Biochemist: Which surface of the target, an acyl carrier protein from Rhodospirillales, does this nanobody cover?

The target sequence: MAFRASIKQFLVEEFMPDVSMGQIEDDFDLIANGVIDSLGLLKVIAWLESRHELSIDVMDMVPENFSSVGAINAYLNRAKQLTAA

The starting binder: QVQLQESGGGTVQPGGSLKLSCSAAPEFSDSLFLMGWFRQAPGQEREFVAGILWKIGRTYYADSVKGRFTISRDNAMNAVYLQMNSVKAEDTAVYYCAAWVFVYTESVPGLIIYWGQGTQVTVSS

Structure prediction before any mutation:
């Protein structure tokens, strides 16, 4: 249900090594602010699929699902509930 | 104005083959994340058909077309192709090219989805 800490840790390690996890606001737009570019989005998707054993549909590859910590966390909650059932 | 241009639609017999093409505007060359195909039959919602991650070439297919359709790309031409084999009546639809593009401007940075005008595919006996 709450994946925010692992998401923030991944983001710090991959994209923002000079920032602590606590400094990342849930609604901060990572794409609009240039933290995640096209290669970065591939890394986020690959990490989500590997870490959470998901197969992310192309229909879900939209900005509202991956643009912030809050968005990614909400997406994971929906995706894991559907696959866990 | 026109960001994606589809071609190749038409009438085909059941069991036949058809190839769709879509080219993206040249200014998208370095910003493409994903290109793909969607379709919409009358009275139906637009549904995903096939997609390809632009930089790495990883492909995705709807279950209804797996094994029959193949998506491919030509990076030099900024083009994506849908090879449709073993077509069925239920493949009749308007096929739309779509592109996920990273747009880096001072005012509107983000990921934008562009759509083509659509090309009709009709499978008739």
């Amino acid at each position: 249900m709450a994946f925010r800490a692992s998401i923030k840790q991944f983001l710090v390690e991959e994209f923002m090594p000079d920032v602590s996890m606590g400094q990342i606001e849930d609604d901060f737009d990572l794409i609009a602010n240039g933290v995640i570019d096209s290669l970065g989005l591939l890394k986020v998707i690959a990490w989500l699929e590997s870490r959470h054993e998901l197969s992310i549909d192309v229909m879900d590859m939209v900005p509202e699902n991956f643009s912030s910590v809050g968005a990614i966390n909400a997406y994971l909650n929906r995706a894991k509930q559907l696959t866990a059932a | 104005q026109v960001q994606l241009q589809e071609s190749g639609g038409g009438t085909v017999q059941p069991g036949g083959s058809l190839k769709l093409s879509c080219s993206a505007a040249p200014e998208f060359s370095d910003s493409l994340f994903l290109m793909g195909w969607f379709r919409q039959a009358p009275g139906q919602e637009r549904e995903f058909v096939a997609g390809i991650l632009w930089k790495i070439g990883r492909t995705y297919y709807a279950d209804s077309v797996k094994g029959r359709f193949t998506i491919s790309r030509d990076n030099a031409m900024n083009a994506v192709y849908l090879q449709m084999n073993s077509v069925k009546a239920e493949d009749t639809a308007v096929y739309y090219c779509a592109a996920w593009v990273f747009v880096y401007t001072e005012s509107v940075p983000g990921l934008i989805i562009y759509w083509g005008q659509g090309t009709q595919v009709t499978v008739s006996s």

Structural biologist: A largely hydrophobic patch of helices and loops, including the target's L41, L42, V58 and M61, with acidic D37 and E49 alongside. Numbering runs sequentially along each chain, without an antibody scheme. Every structure and every effect on binding here comes from computation, not experiment.

Biochemist: The first step is W100->R in the binder's CDR3. What happens?

Structural biologist: W100 rests against the target's V58 and hydrogen-bonds to the backbone of M61. With arginine the design ranks far better and becomes the current lead. R100 touches the target's V62 instead. Elsewhere, binder L32 gains a backbone hydrogen bond to S38, L53 reaches M61 and K55 reaches S38, while F33 loses I45. Removing the bulky ring may let the loops settle more favorably.

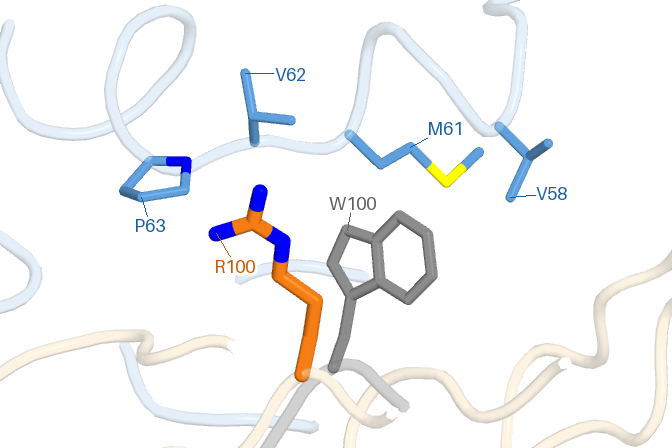
W100->R near target V58, M61, V62 and P63, with the old side chain gray, the new one orange and target residues blue. Here and below, any dashes link polar atoms that lie close in one sampled model; some don't hold up in repeat predictions, and the text doesn't count them.

Biochemist: What about R58->K in CDR2?

Structural biologist: Binder R58 forms a salt bridge with the target's E49. The variant ranks about the same, so arginine stays. The shorter lysine makes no lasting target contact, suggesting that this bridge contributes little.

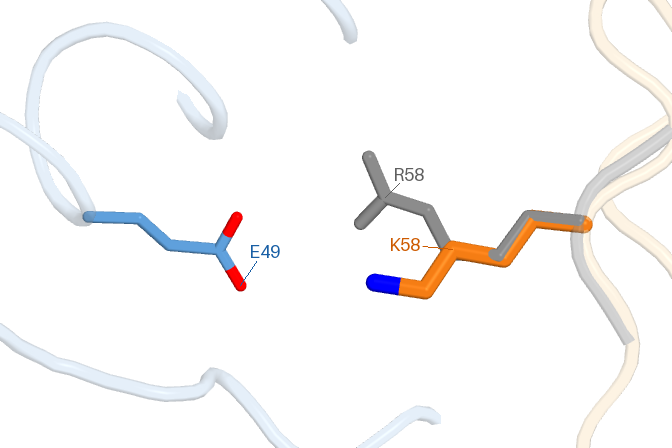
R58->K beside target E49.

Biochemist: And F102->L in CDR3?

Structural biologist: F102 sits among the target's I31, D37, S38 and L41. Leucine ranks far worse, and the binder can no longer be placed reliably. Hydrophobicity alone seems insufficient here, perhaps because leucine lacks the ring's broad, flat face.

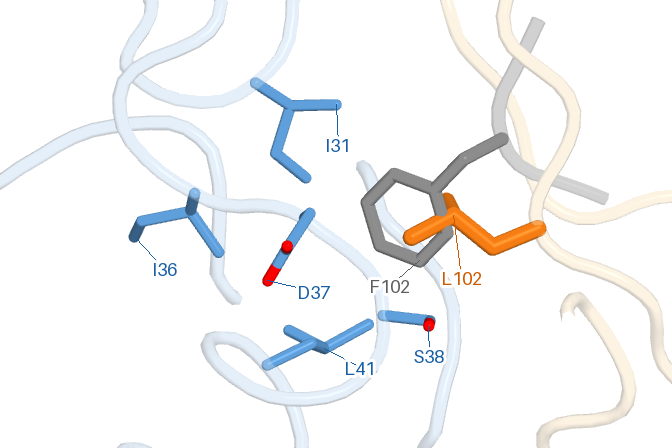
F102->L with target I31, I36, D37, S38 and L41.

Biochemist: How does F33->R in CDR1 do together with L111->I in CDR3?

Structural biologist: F33 lies against the target's L41, L42 and M61, and L111 against P63. The pair ranks far worse, leaving the binding geometry uncertain. Burying a charge among those nonpolar residues is a plausible cause, but the two substitutions cannot be separated.

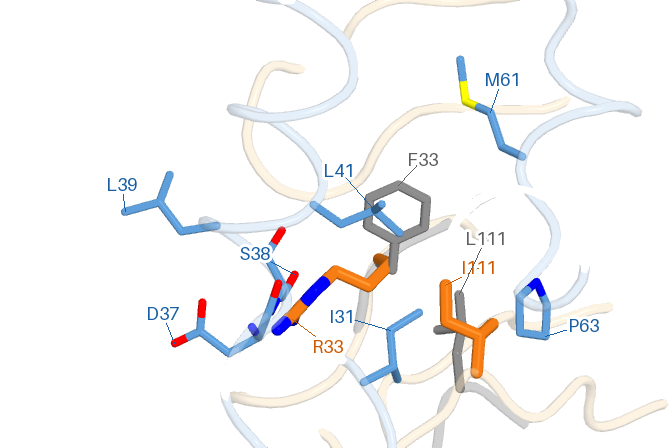
F33->R and L111->I, overlaid on the earlier design's pose, near target L41, M61 and P63.

Biochemist: What does I112->Y do, also in CDR3?

Structural biologist: I112 has no persistent contact with the target. Tyrosine ranks better and is carried forward. It makes no persistent contact either, and binder Y104 loses its hydrogen bond to the target's I31 backbone and its contact with G34. The contacts do not explain this gain.

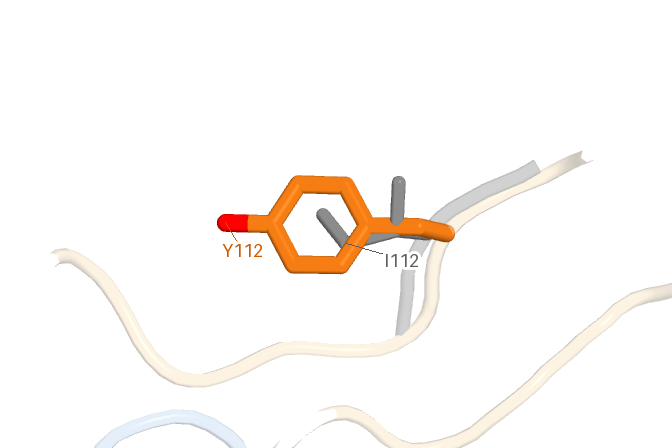
I112->Y, with no target residue close enough to draw.

Biochemist: Next is F102->P.

Structural biologist: This replaces the ring that meets the target's I31, D37, S38 and L41. The design ranks far worse, with no dependable model of the complex. Proline, like leucine, probably leaves the ring's space underfilled, and it also constrains the backbone.

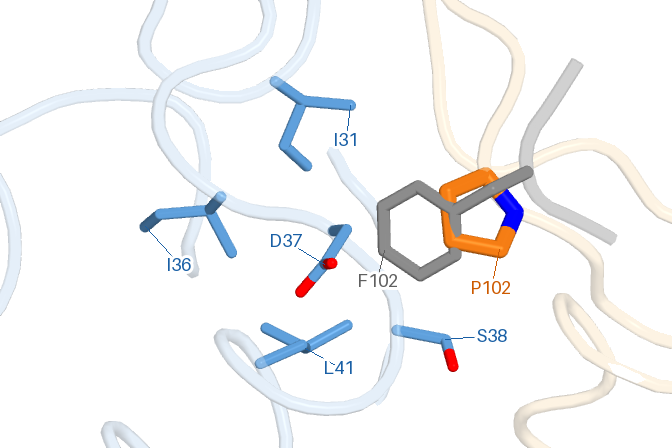
F102->P with target I31, D37, S38 and L41.

Biochemist: And Y60->P in CDR2?

Structural biologist: Y60 leans on the target's V58 and M61. Proline ranks far worse. It keeps V58 but loses M61, so shorter reach is a likely cost, possibly compounded by distortion of the binder's backbone.

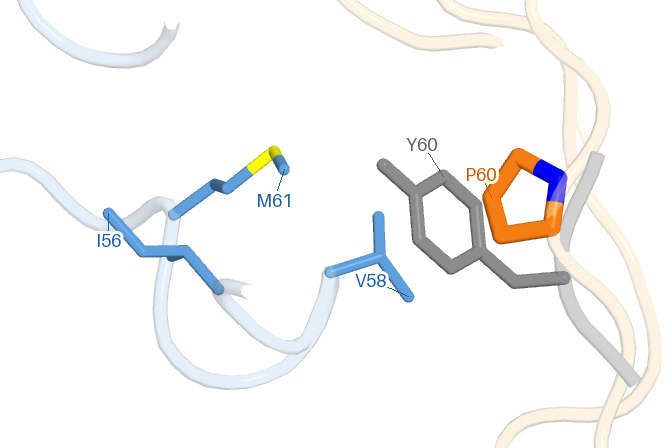
Y60->P near target I56, V58 and M61.

Biochemist: What comes of K55->L in CDR2 with P109->R in CDR3?

Structural biologist: K55 touches the target's L39 and L42 in the current lead, and P109 touches A32. Together the substitutions rank better, and both are kept. L55 contacts S38, L39 and L42, while R109 holds on to A32 and adds a hydrogen bond to its backbone. Binder Y104 regains its backbone bond to I31 and rests against I31 and A32. Leucine plausibly suits its oily neighbors, and arginine offers a donor that proline lacks, but neither can be credited alone.

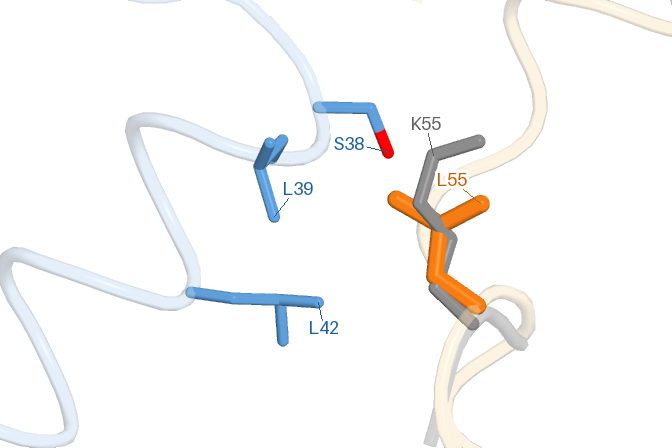
K55->L with target S38, L39 and L42.

Biochemist: How about R100->H with L111->R, both in CDR3?

Structural biologist: R100 contacts the target's V62, and L111 its neighbor P63. This variant ranks far worse and has no trustworthy placement. Histidine may fit poorly, or a charged residue at 111 may spoil a nonpolar contact. Either or both could be responsible.

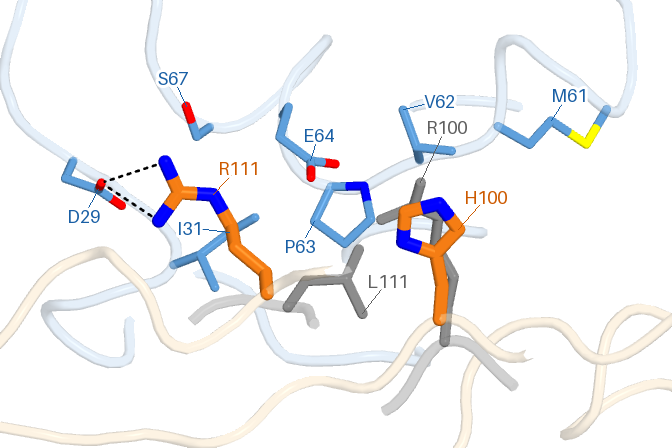
R100->H and L111->R near target M61, V62, P63 and E64.

Biochemist: Then L32->I in CDR1 with S107->R in CDR3?

Structural biologist: L32 hydrogen-bonds through its backbone to the target's S38, and S107 has no regular target partner. The ranking is essentially unchanged, and neither substitution is kept. I32 retains the bond, as a main-chain interaction would allow, and R107 finds no partner.

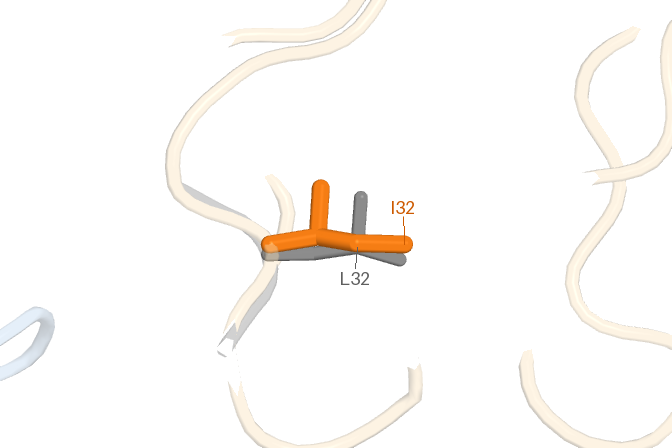
L32->I, with no target residue near enough to show.

Biochemist: And L32->Y with Y60->W?

Structural biologist: L32 supplies that backbone bond to the target's S38, while Y60 covers V58 and M61. The pair ranks level with the current lead, which stays. Y32 only grazes S38, but binder D30 picks up a backbone bond to it. W60 keeps both V58 and M61, suggesting that another large aromatic can do tyrosine's job.

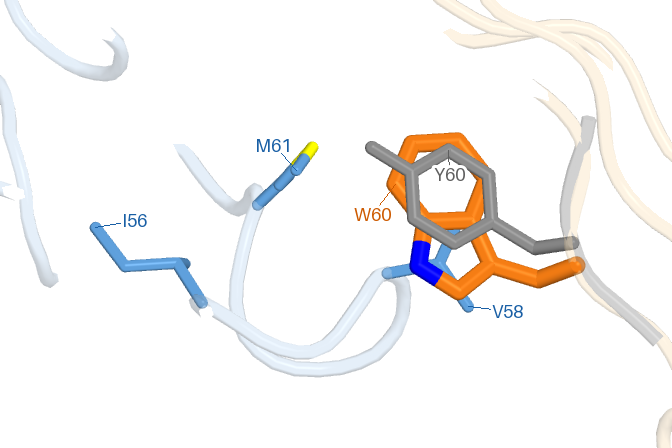
Y60->W beside target I56, V58 and M61.

Biochemist: What about L55->I and I56->V in CDR2?

Structural biologist: L55 meets the target's S38, L39 and L42, and I56 just brushes L42. These rank about the same and are not adopted. I55 and V56 reproduce those contacts, so this edge seems to tolerate modest changes in aliphatic shape.

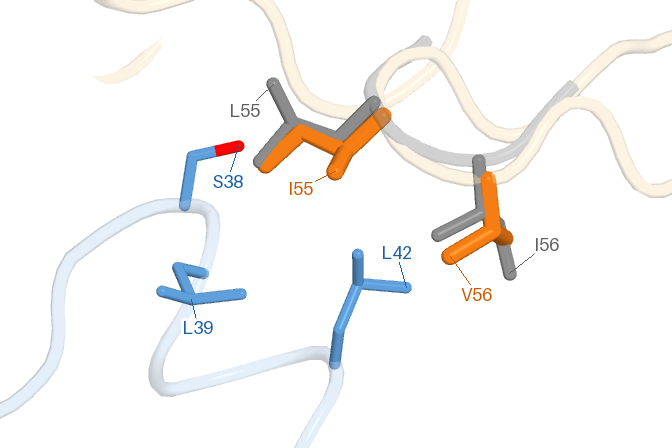
L55->I and I56->V near target S38, L39 and L42.

Biochemist: How does Y60->V fare?

Structural biologist: Tyrosine spans the target's V58 and M61. With valine, the design ranks worse. Like proline, it touches V58 and misses M61, which supports the idea that this position needs reach as well as a nonpolar surface.

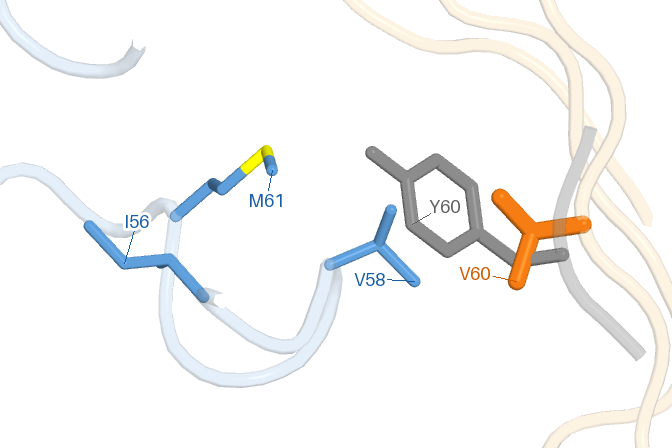
Y60->V with target I56, V58 and M61.

Biochemist: And L53->W with Y60->Q, both in CDR2?

Structural biologist: L53 contacts the target's L42 and M61, and Y60 contacts V58 and M61. The combination ranks far worse. W53 keeps leucine's partners and adds I45 and V58. Q60 touches D57 and V58, hydrogen-bonding to D57 and the V58 backbone, but loses M61, and binder L55 loses S38. The new contacts apparently fail to offset something else, perhaps crowding at 53 or the missing ring at 60.

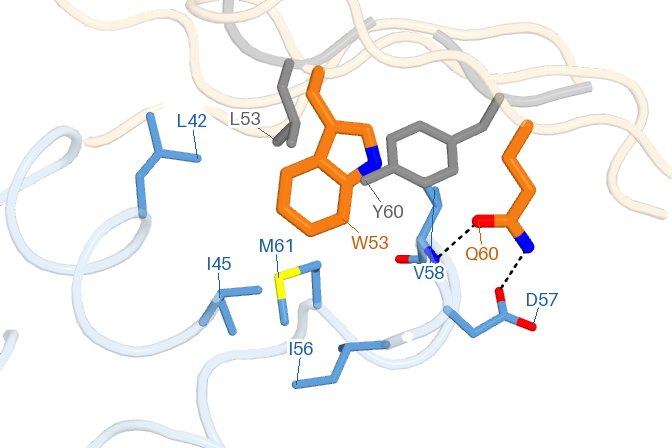
L53->W and Y60->Q among target L42, I45, D57, V58 and M61.

Biochemist: What does S107->R do by itself?

Structural biologist: S107 does not consistently touch the target. Arginine ranks no differently, so serine remains. R107 also stays out of contact, and an extra positive charge there seems to bring nothing.

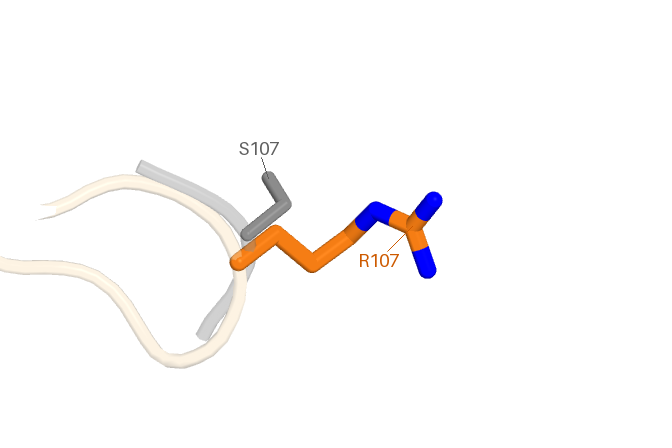
S107->R, with no target residue within drawing distance.

Biochemist: Now L53->Y with F102->S.

Structural biologist: L53 lies against the target's L42 and M61, and F102 against I31, D37, S38 and L41. The variant ranks far worse, and its position on the target is unresolved. Given the earlier substitutions at 102, losing the ring could be enough, so this says little about tyrosine at 53.

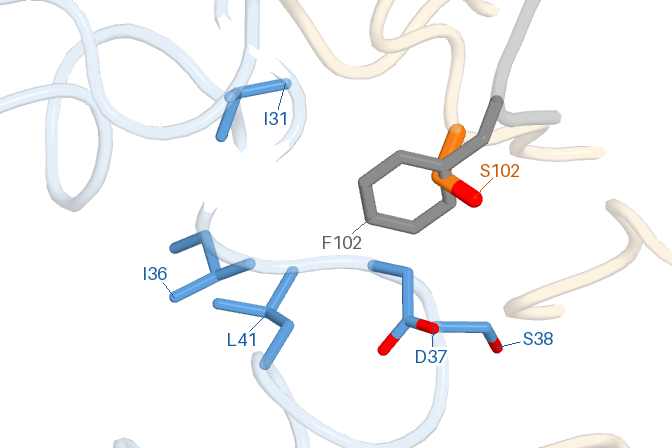
F102->S, overlaid on the earlier design's pose, with target I31, D37, S38 and L41.

Biochemist: And F102->I alone?

Structural biologist: The phenylalanine still nestles among the target's I31, D37, S38 and L41. Isoleucine ranks far worse, again without a credible arrangement of the complex. A branched aliphatic chain apparently cannot supply the ring's size and shape.

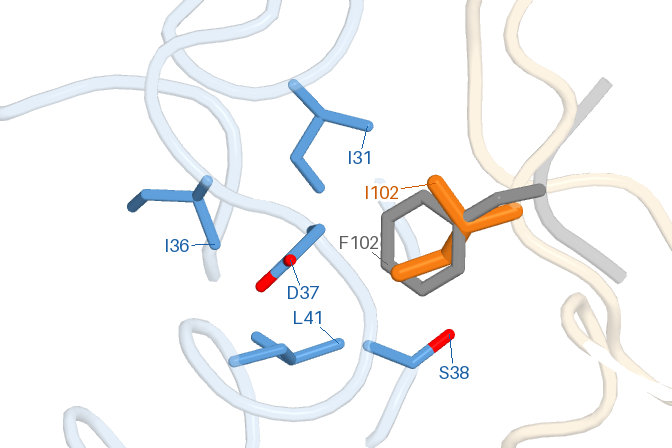
F102->I with target I31, I36, D37, S38 and L41.

Biochemist: What happens with Y104->L in CDR3?

Structural biologist: Y104 lies along the target's I31, A32 and G34 and hydrogen-bonds to the I31 backbone. Leucine ranks worse. It has no stable target contact, and binder R109 loses its bond to the A32 backbone. Tyrosine may both grip this loop and help position R109.

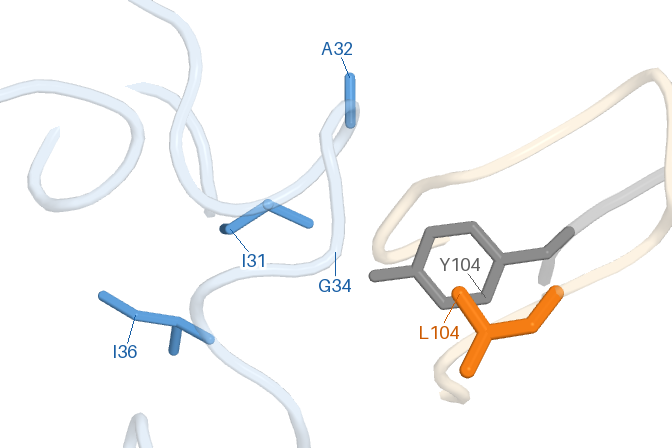
Y104->L near target I31, A32, G34 and I36.

Biochemist: Which design is best overall?

Structural biologist: The one carrying W100->R, I112->Y, K55->L and P109->R. It ranks far better than the start, although its predicted interface is only moderately confident, and whether it really binds is unknown.

Its sequence: QVQLQESGGGTVQPGGSLKLSCSAAPEFSDSLFLMGWFRQAPGQEREFVAGILWLIGRTYYADSVKGRFTISRDNAMNAVYLQMNSVKAEDTAVYYCAARVFVYTESVRGLYIYWGQGTQVTVSS

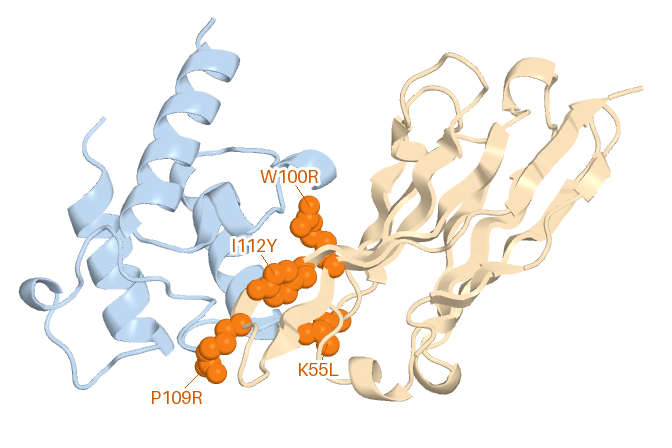
The final complex, with the target pale blue, the binder pale orange and side chains that differ from the start as orange spheres.

Biochemist: So what does this target want from a binder?

Structural biologist: The predictions favor phenylalanine at binder position 102, against the target's I31, D37, S38 and L41, and a large aromatic at 60, spanning V58 and M61. They favor arginine over tryptophan at 100, and tyrosine at 112 for reasons the contacts leave open. Along the target's I31 to G34 loop, they favor Y104 and R109, which offer hydrogen bonds to the backbone. Leucine or isoleucine suits 55, beside L39 and L42, though the gains at 55 and 109 come as a pair.

The binder's F33, L53 and L111 add nonpolar coverage and look worth keeping, but they change only in paired substitutions. L34 and the framework's F38 and F48 cover the target's V58 and M59 and are untested. The R58 salt bridge and added charge at 107 appear to matter little. Above all, the predictions argue against giving up the ring at 102, putting a small residue at 60, or trading Y104 for leucine.